# An antibody Fv against a RelE family toxin

This site on a RelE family toxin, from a type II toxin-antitoxin system of Actinomycetes, posed a mixed chemical problem. A strand with backbone groups available for hydrogen bonding lay beside a helical surface where arginines mingled with hydrophobic side chains. Covering such a surface means displacing water from polar groups, which then need new partners.

Target: MSRFELVRSTTFDKRIRQLDRQVQRRVLVALYELVQLPDPTARLKPLRHSKAGLWRLRVGDYRVIVSVQNSELTVIAIDVGHRSNIYD

Starting Fv: VH: QVQLVESGGGVVQPGRSLRLSCAASGFTVSSYAMHWVRQAPGKGLEWVAVMYHDDGSADYVDSVKGRFTISRDNSKNTLYLQMNRLRAEDTAVYYCARPPVPGGDLQRMGSDFDMAVWGQGTTVTVSS VL: DIQMTQSPSSLSASVGDRVTITCRASQGINNYLGWYQQKPGKAPKRLIYAASNLQSGVPSRFSGSGSGTEFTLTISSVQPEDFVTYYCLQGFFFSATFGGGTKVEIK

Predicted complex (target, then binder):
């Protein structure tokens, strides 16, 4: 079974680097575990409205916005932030 | 022809400062995540610092935080390492290194830390 | 902070032997691991990237395998120029950690 590759955007990189090291680690570990799944969407919730087509991953009080590229077997980490700042 | 050439090493006393330079040719330094890596005599490799291509933010190994500053001068296509409050344990050969591909809007995890191009190093000795 | 445990720290081999070097990460790093070779007095040279991809121009006797926490560099038939030092490197967590190194010595 093919495994997904993890890719990150510049926006995700800038925002995760602003978080404390413990949160950075938890987010990256969660993304690592996500891409080992045969179907990453099993742990994701779809976003709606202006962000339709994207997904969110819950990591404690934080949310990671991802794109799942099934044809390329790639998950793109688009953005990360505290749940109070990230639209569901 | 892609090349990195380090300079600025020397013998200094503890507590003093030194600035290393890494002159790049064949590519634009600001387009890549650029690194410093050091190796103490008879010891292994230790990553020291990175400057990211995007906004020029940086990360450091804990042992040098607050003492070392990575920077670049785009007009000279040169990366720098300012080393303050030097200690005996900072004695090492210092290399600069570059990933195989430039930074962009999308990056693979760990691609910025995939050190494909290396300079030949410059030696820093901190002794009384 | 990611700890990389590289083993063995040294080994002895004869020309033609199969050599295996291992790196173990304290946390999962997917395939974000590289293998580097360093000859005395020279800068390191990249052999393997993304755990298993052979750098162009590196002899095919070198191969890398593993994912997650355990990674292996294999030299299928060691040659005289291979009796040098090898390092793994992880870069998954916005910092990098080299393994302690493995010196391959002629028996």
């Amino acid at each position: 079974m093919s495994r997904f590759e993890l890719v990150r955007s510049t926006t995700f990189d800038k925002r995760i680097r602003q978080l404390d090291r413990q949160v950075q680690r938890r987010v990256l570990v969660a993304l690592y575990e996500l891409v080992q799944l045969p179907d990453p969407t099993a742990r994701l919730k779809p976003l709606r409205h202006s962000k339709a087509g994207l997904w969110r991953l819950r990591v404690g009080d934080y949310r990671v916005i991802v794109s799942v590229q099934n044809s390329e077997l790639t998950v793109i980490a688009i953005d990360v932030g505290h749940r109070s700042n990230i639209y569901d | 022809q892609v090349q990195l050439v380090e300079s600025g090493g020397g013998v200094v006393q503890p507590g003093r400062s030194l600035r290393l330079s890494c002159a790049a040719s064949g590519f634009t330094v600001s387009s890549y995540a650029m690194h410093w890596v050091r190796q103490a005599p008879g010891k292994g490799l230790e990553w020291v610092a990175v400057m990211y291509h995007d906004d020029g933010s940086a990360d450091y190994v804990d042992s040098v935080k607050g003492r070392f500053t990575i920077s670049r001068d785009n007009s000279k296509n040169t990366l720098y390492l300012q080393m303050n409050r030097l200690r005996a344990e900072d004695t090492a050969v210092y290399y600069c290194a570059r990933p195989p591909v430039p930074g962009g809007d999308l990056q693979r995890m760990g691609s910025d830390f995939d050190m494909a191009v290396w300079g030949q190093g410059t030696t820093v000795t901190v002794s009384s | 902070d990611i700890q990389m445990t590289q083993s063995p720290s040294s080994l002895s081999a004869s020309v033609g032997d199969r050599v295996t070097i291992t790196c173990r990460a304290s946390q999962g790093i997917n395939n974000y691991l590289g293998w580097y070779q360093q000859k005395p007095g020279k800068a390191p040279k990249r052999l393997i990237y993304a755990a298993s991809n052979l750098q162009s121009g590196v002899p095919s006797r070198f191969s890398g395998s593993g994912s997650g926490t355990e990674f292996t560099l294999t030299i299928s038939s060691v040659q005289p120029e291979d009796f040098v030092t090898y390092y793994c490197l992880q870069g998954f967590f916005f910092s990098a950690t080299f393994g302690g190194g493995t010196k391959v010595e002629i028996k």

The structures and effects on binding described here were all computed, and none was measured. Numbering is sequential along each chain and follows no antibody scheme. Each variant was built on, and compared with, the best design so far, called the baseline.

## The heavy-chain loops, from the strand to target Arg17

With heavy-chain Tyr52Asp and Arg108Glu, binding was expected to fall far below that of the starting design. Heavy-chain Tyr52 had rested against target Arg17, and heavy-chain Arg108 had formed a salt bridge with target Glu5. The variant could not be placed reliably, so repulsion between the new glutamate and that acid was only a plausible explanation.

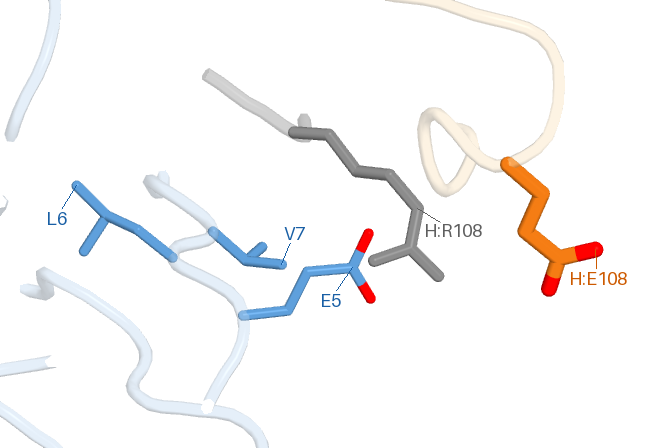
Heavy-chain Arg108Glu is laid onto the earlier pose, with the old side chain gray, the new one orange, and target Glu5, Leu6 and Val7 blue. Dashes in these pictures mark polar contacts in a single prediction; the description keeps to bonds found in a majority of the models.

Heavy-chain Tyr52Trp, Leu106Ile and Gln107Arg together weakened the predicted complex. The tryptophan still lay against target Arg17, but the isoleucine reached only target Val7 and Ser9, losing Ile76. The arginine kept the backbone hydrogen bond to target Arg8 and paired with target Asp13, although nearby positive charge from target Arg8 and Arg17 may have offset that pairing.

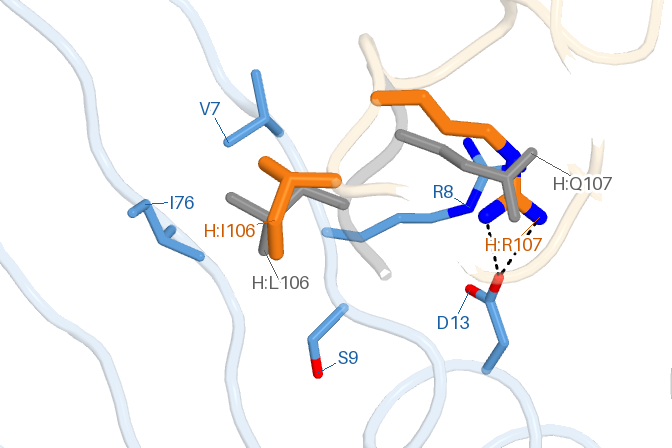
Heavy-chain Gln107Arg and Leu106Ile are shown with target Val7, Arg8, Ser9, Asp13 and Ile76.

For heavy-chain Arg108Tyr with light-chain Phe92Pro, the predicted verdict was a large loss. No dependable pose emerged. The changes removed both the charge that had paired with target Glu5 and the ring that had covered target Leu28 and Tyr32, and either could have mattered.

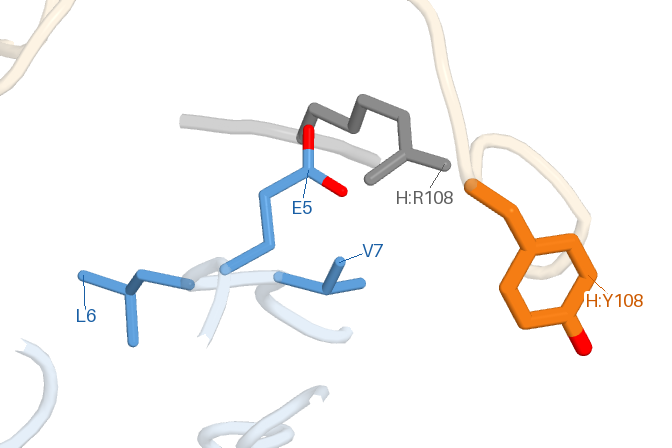
Heavy-chain Arg108Tyr is laid onto the earlier pose beside target Glu5, Leu6 and Val7.

Once heavy-chain Gln107Arg and Arg108Tyr were combined, binding was expected to decrease. Neither residue held a steady contact, so the backbone bonds to target Arg8 and the salt bridge to target Glu5 disappeared. Heavy-chain Asp105 also lost its bonds to target Thr10, suggesting that CDR-H3 had loosened along the strand.

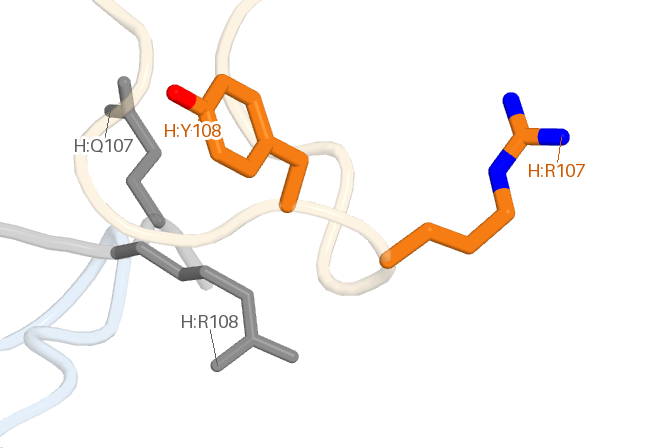
Heavy-chain Arg108Tyr and Gln107Arg are shown with the old binder laid onto the new pose and no target residue close enough to draw.

Owing to heavy-chain Ser57Asp and Asp105Arg, the modelled complex strengthened. The serine's hydrogen bond to target Arg17 became a salt bridge with added packing, while heavy-chain Asp54 gave up its own bridge to that residue. The new arginine preserved the backbone pairing with target Thr10, which needs no particular side-chain charge. A better-placed acid may have helped, though the effects were not separated. Both changes entered the baseline.

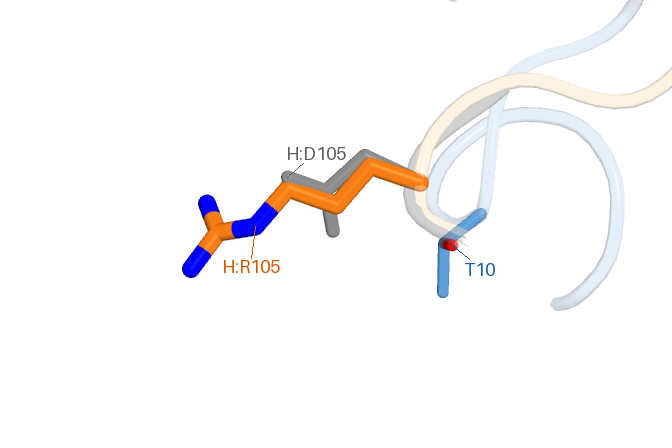
Heavy-chain Asp105Arg is shown beside target Thr10.

## CDR-H3 and the light-chain rim

Heavy-chain Gly104Trp with light-chain Asn30Val was a predicted loss. The valine lay against target Tyr32 as the asparagine had. The glycine's backbone had bonded to target Thr10, whereas the tryptophan only grazed it, and heavy-chain Arg105 lost its backbone pairing there too. Glycine's flexibility may have suited this part of the loop.

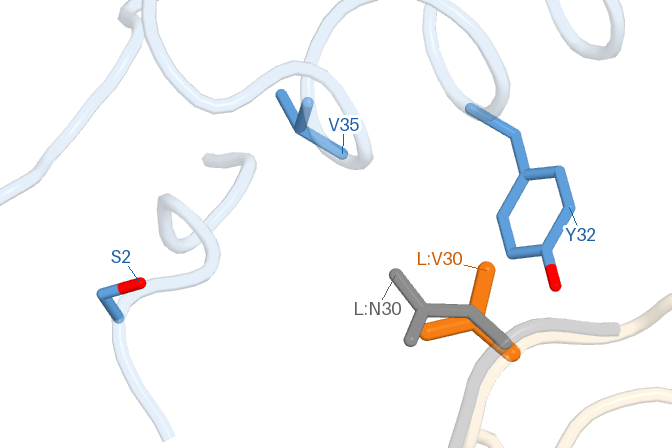
Light-chain Asn30Val is shown with target Ser2, Tyr32 and Val35.

With heavy-chain Arg108Glu and light-chain Tyr32Lys, binding was expected to drop sharply. The light-chain tyrosine had only brushed target Leu6, while the arginine had paired with target Glu5. That made the charge reversal the likelier cause, although the pose was too uncertain to confirm it.

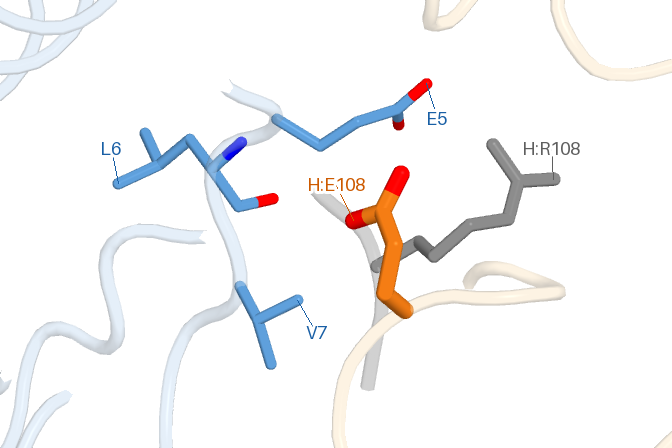
Heavy-chain Arg108Glu is shown with target Glu5, Leu6 and Val7.

Heavy-chain Ala33Tyr and Met109His, with light-chain Leu33Val, strengthened the predicted complex. The tyrosine formed a hydrogen bond to target Asp13, where alanine had made no lasting contact. The histidine retained methionine's backbone bond to target Leu6 and its packing against target Leu6, Arg8 and Leu28, and added a hydrogen bond to that arginine. Light-chain position 33 stayed out of steady contact. Adding polar bonds without sacrificing packing plausibly explained the gain, and all three changes were kept.

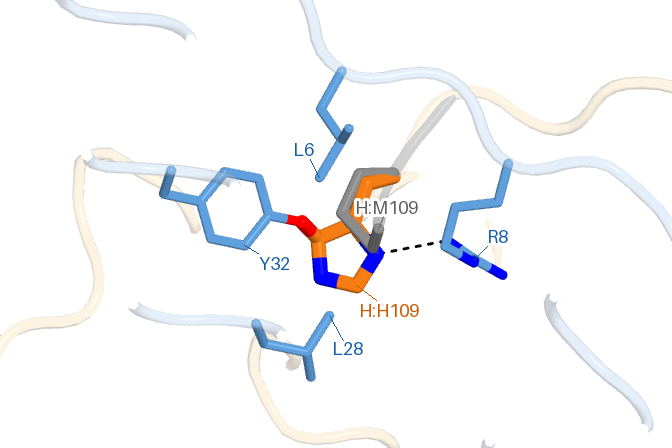
Heavy-chain Met109His is shown among target Leu6, Arg8, Leu28 and Tyr32.

For heavy-chain Asp112Phe with light-chain Tyr32Arg, the computed result was a large loss. The aspartate's salt bridge to target Arg8 vanished, and phenylalanine made no steady contact in return. Neither the old nor the new light-chain residue engaged the target consistently, which pointed toward the missing acid.

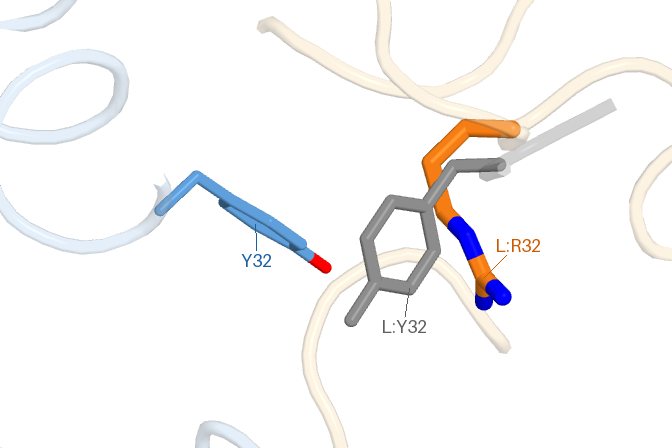
Light-chain Tyr32Arg is shown with the target's own Tyr32.

## CDR-H2 and CDR-L3 on the helical face

Once heavy-chain Tyr52Arg and Asp57Thr were combined with light-chain Phe94Gln, binding was expected to decrease greatly. The new arginine lay against target Arg17, which the threonine, like the aspartate in this baseline, only skimmed. The phenylalanine had nestled among target Arg8, Ile16 and Leu28, but glutamine turned to target Arg17. Heavy-chain His109 also lost its backbone bond to target Leu6, so removing the ring may have unsettled the strand contacts.

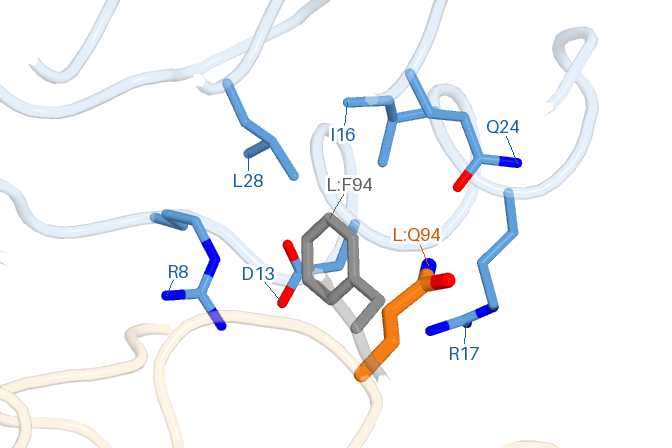
Light-chain Phe94Gln is shown with target Arg8, Asp13, Ile16, Arg17, Gln24 and Leu28.

Owing to heavy-chain Asp55Tyr and Gly110Ile plus light-chain Phe93Tyr, the modelled complex weakened severely. The aspartate had bridged to target Arg17, the glycine had sat at the edge of target Arg8, and the phenylalanine had covered target Arg25, Leu28 and Val29. Without a trustworthy pose, lost charge, added bulk and a poorly placed hydroxyl all remained possible causes.

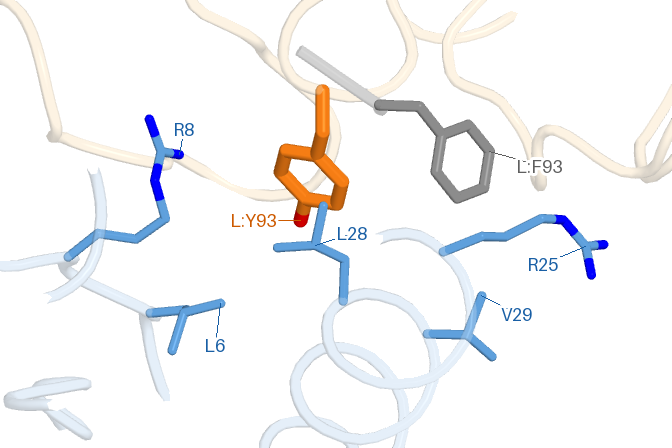
Light-chain Phe93Tyr is shown with target Leu6, Arg8, Arg25, Leu28 and Val29.

Heavy-chain Tyr52Arg with Pro100Ser was a predicted gain. Arginine lay against target Arg17 as tyrosine had, despite the like charge, while heavy-chain position 100 had no steady contact before or after. Heavy-chain Asp54 lost a salt bridge to target Arg17 that it had regained earlier. These contacts did not explain the improvement, but the result argued against blaming this arginine alone for the earlier loss. Both changes were carried forward.

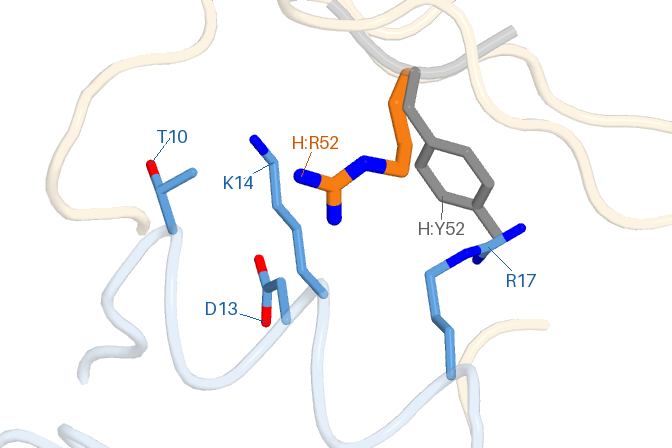
Heavy-chain Tyr52Arg is shown with target Thr10, Asp13, Lys14 and Arg17.

With heavy-chain Gly110Asn and light-chain Phe94Ile, binding was expected to fall far below the baseline. The asparagine, like glycine, hardly reached target Arg8. The isoleucine contacted target Arg21 and Gln24 instead of Arg8, Ile16 and Leu28, and heavy-chain backbone bonds to target Leu6 and Thr10 were lost. Hydrophobicity alone seemed an inadequate substitute for the ring's size and shape.

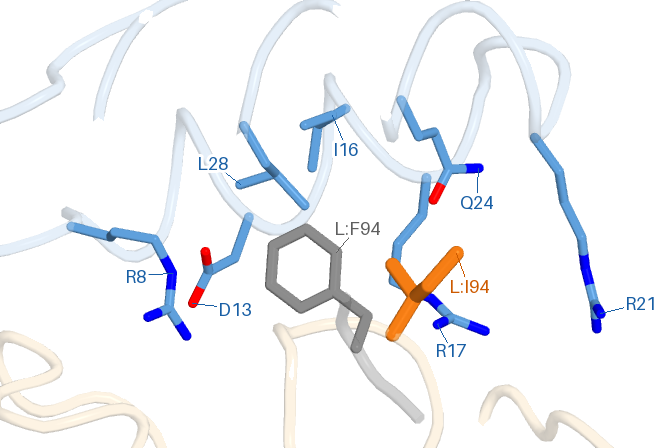
Light-chain Phe94Ile is shown with target residues including Arg8, Ile16, Arg21, Gln24 and Leu28.

## Around target Arg8 and Glu5

Heavy-chain Asp59Glu and Asp112Pro greatly weakened the predicted complex. The lengthened acid switched its salt bridge from target Arg21 to Arg17, and the proline abandoned the bridge to target Arg8. Heavy-chain His109 lost its hydrogen bonds to target Leu6 and Arg8 as well, suggesting that proline distorted the loop besides removing a charge.

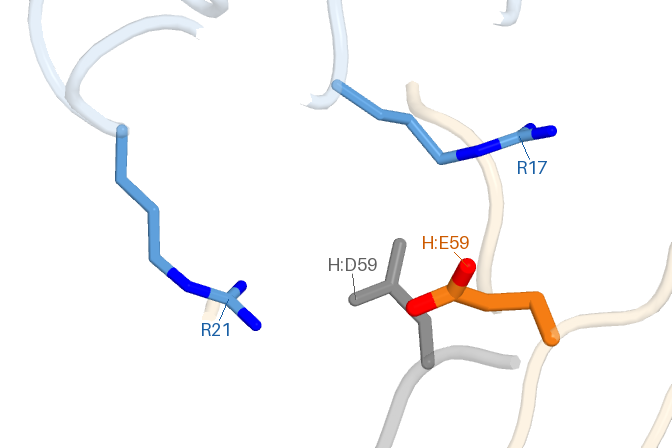
Heavy-chain Asp59Glu is shown with target Arg17 and Arg21.

For heavy-chain Asp112Glu with light-chain Ala51Thr and Asn53Lys, the predicted verdict was a gain. Glutamate preserved the salt bridge to target Arg8, and neither light-chain position made steady contact before or after. Light-chain Phe92 picked up target Val29, while light-chain Asn30 left target Tyr32. The longer acid may have allowed a better fit, but indirect light-chain effects were also possible. All three changes joined the baseline.

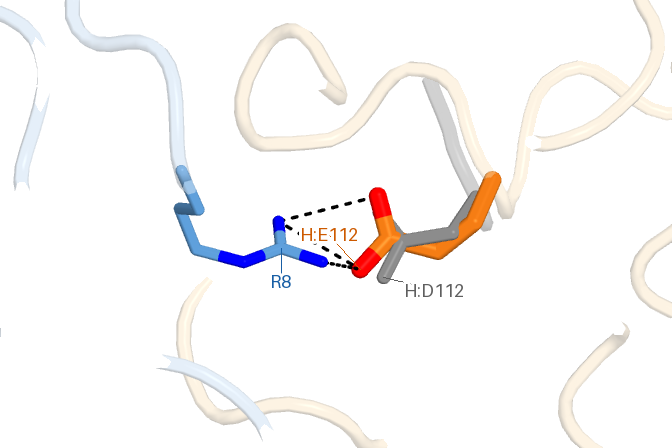
Heavy-chain Asp112Glu is shown beside target Arg8.

Once heavy-chain Leu106Pro and Arg108Tyr were introduced with light-chain Ile29Phe, binding was expected to decrease. Proline kept the contact with target Ser9 but lost Val7. Tyrosine lay against target Glu5 and Val7 without the arginine's salt bridge, and heavy-chain Arg105 lost its backbone pairing with target Thr10. The phenylalanine's new packing against target Val29 apparently did not compensate.

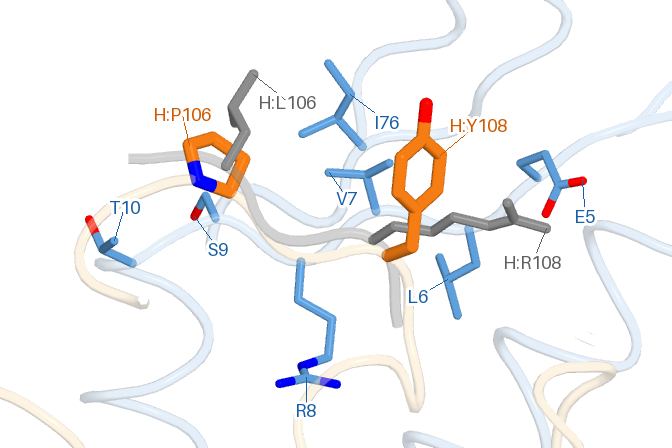
Heavy-chain Arg108Tyr and Leu106Pro are shown with target Glu5 through Thr10 and Ile76.

Owing to heavy-chain Asp54Glu and Arg108Glu, the modelled complex weakened sharply. Light contacts with target Thr10 and Lys14 disappeared, as did the salt bridge to target Glu5. The pose shifted so that the backbones of heavy-chain Gly104 and Leu106 paired with target Arg8 and Leu6, respectively. The loop had apparently slipped along the strand, perhaps to avoid bringing two acids together.

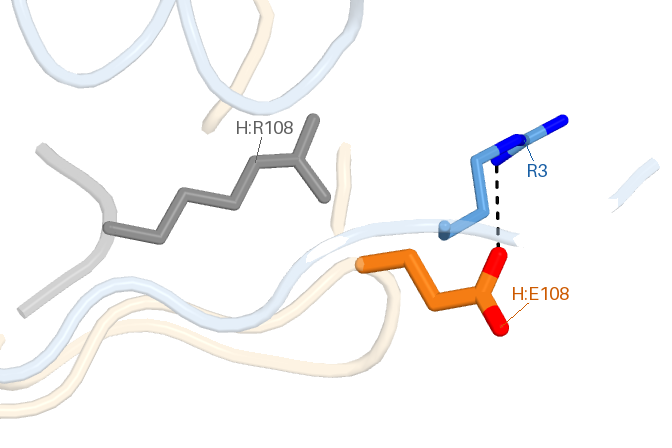
Heavy-chain Arg108Glu is shown near target Arg3, with the old binder laid onto the new pose.

## The whole interface

The best design carried heavy-chain Ala33Tyr, Tyr52Arg, Ser57Asp, Pro100Ser, Asp105Arg, Met109His and Asp112Glu, with light-chain Leu33Val, Ala51Thr and Asn53Lys. It was predicted to bind far better than the start, with a confidently modelled interface.

Final Fv: VH: QVQLVESGGGVVQPGRSLRLSCAASGFTVSSYYMHWVRQAPGKGLEWVAVMRHDDGDADYVDSVKGRFTISRDNSKNTLYLQMNRLRAEDTAVYYCARPSVPGGRLQRHGSEFDMAVWGQGTTVTVSS VL: DIQMTQSPSSLSASVGDRVTITCRASQGINNYVGWYQQKPGKAPKRLIYATSKLQSGVPSRFSGSGSGTEFTLTISSVQPEDFVTYYCLQGFFFSATFGGGTKVEIK

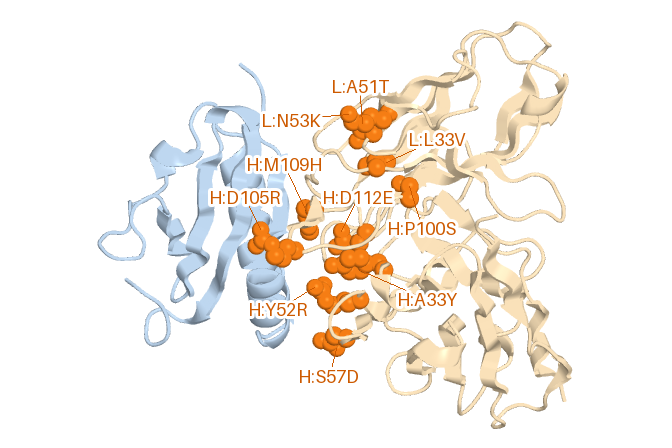
The final complex is shown with the target pale blue, the binder pale orange and the side chains that differ from the start as orange spheres.

The predictions favored a CDR-H3 held in register along the strand, with the backbones of heavy-chain residues 105, 107 and 109 paired to target Thr10, Arg8 and Leu6. Its preferred side chains were heavy-chain Leu106 against target Val7 and Ser9, heavy-chain Arg108 opposite target Glu5, and an acid at heavy-chain 112 for target Arg8. Heavy-chain His109 offered both packing and a hydrogen bond between them.

On the helical face, they favored light-chain Phe92, Phe93 and Phe94 around target Leu28, and acids at heavy-chain 57 and 59 for target Arg17. Heavy-chain Arg52 was accommodated beside target arginines, perhaps helped by its salt bridge to target Asp13 in the final design.

They disfavored replacing heavy-chain Arg108, especially with an acid, removing the charge at heavy-chain 112, or disturbing the light-chain phenylalanines. New prolines in the contacting part of CDR-H3, and larger residues in place of heavy-chain Gly104 or Gly110, also accompanied predicted losses. Because every variant combined changes, the best-supported preferences were those that recurred: arginine at heavy-chain 108, an acid at heavy-chain 112 and phenylalanine at light-chain 94.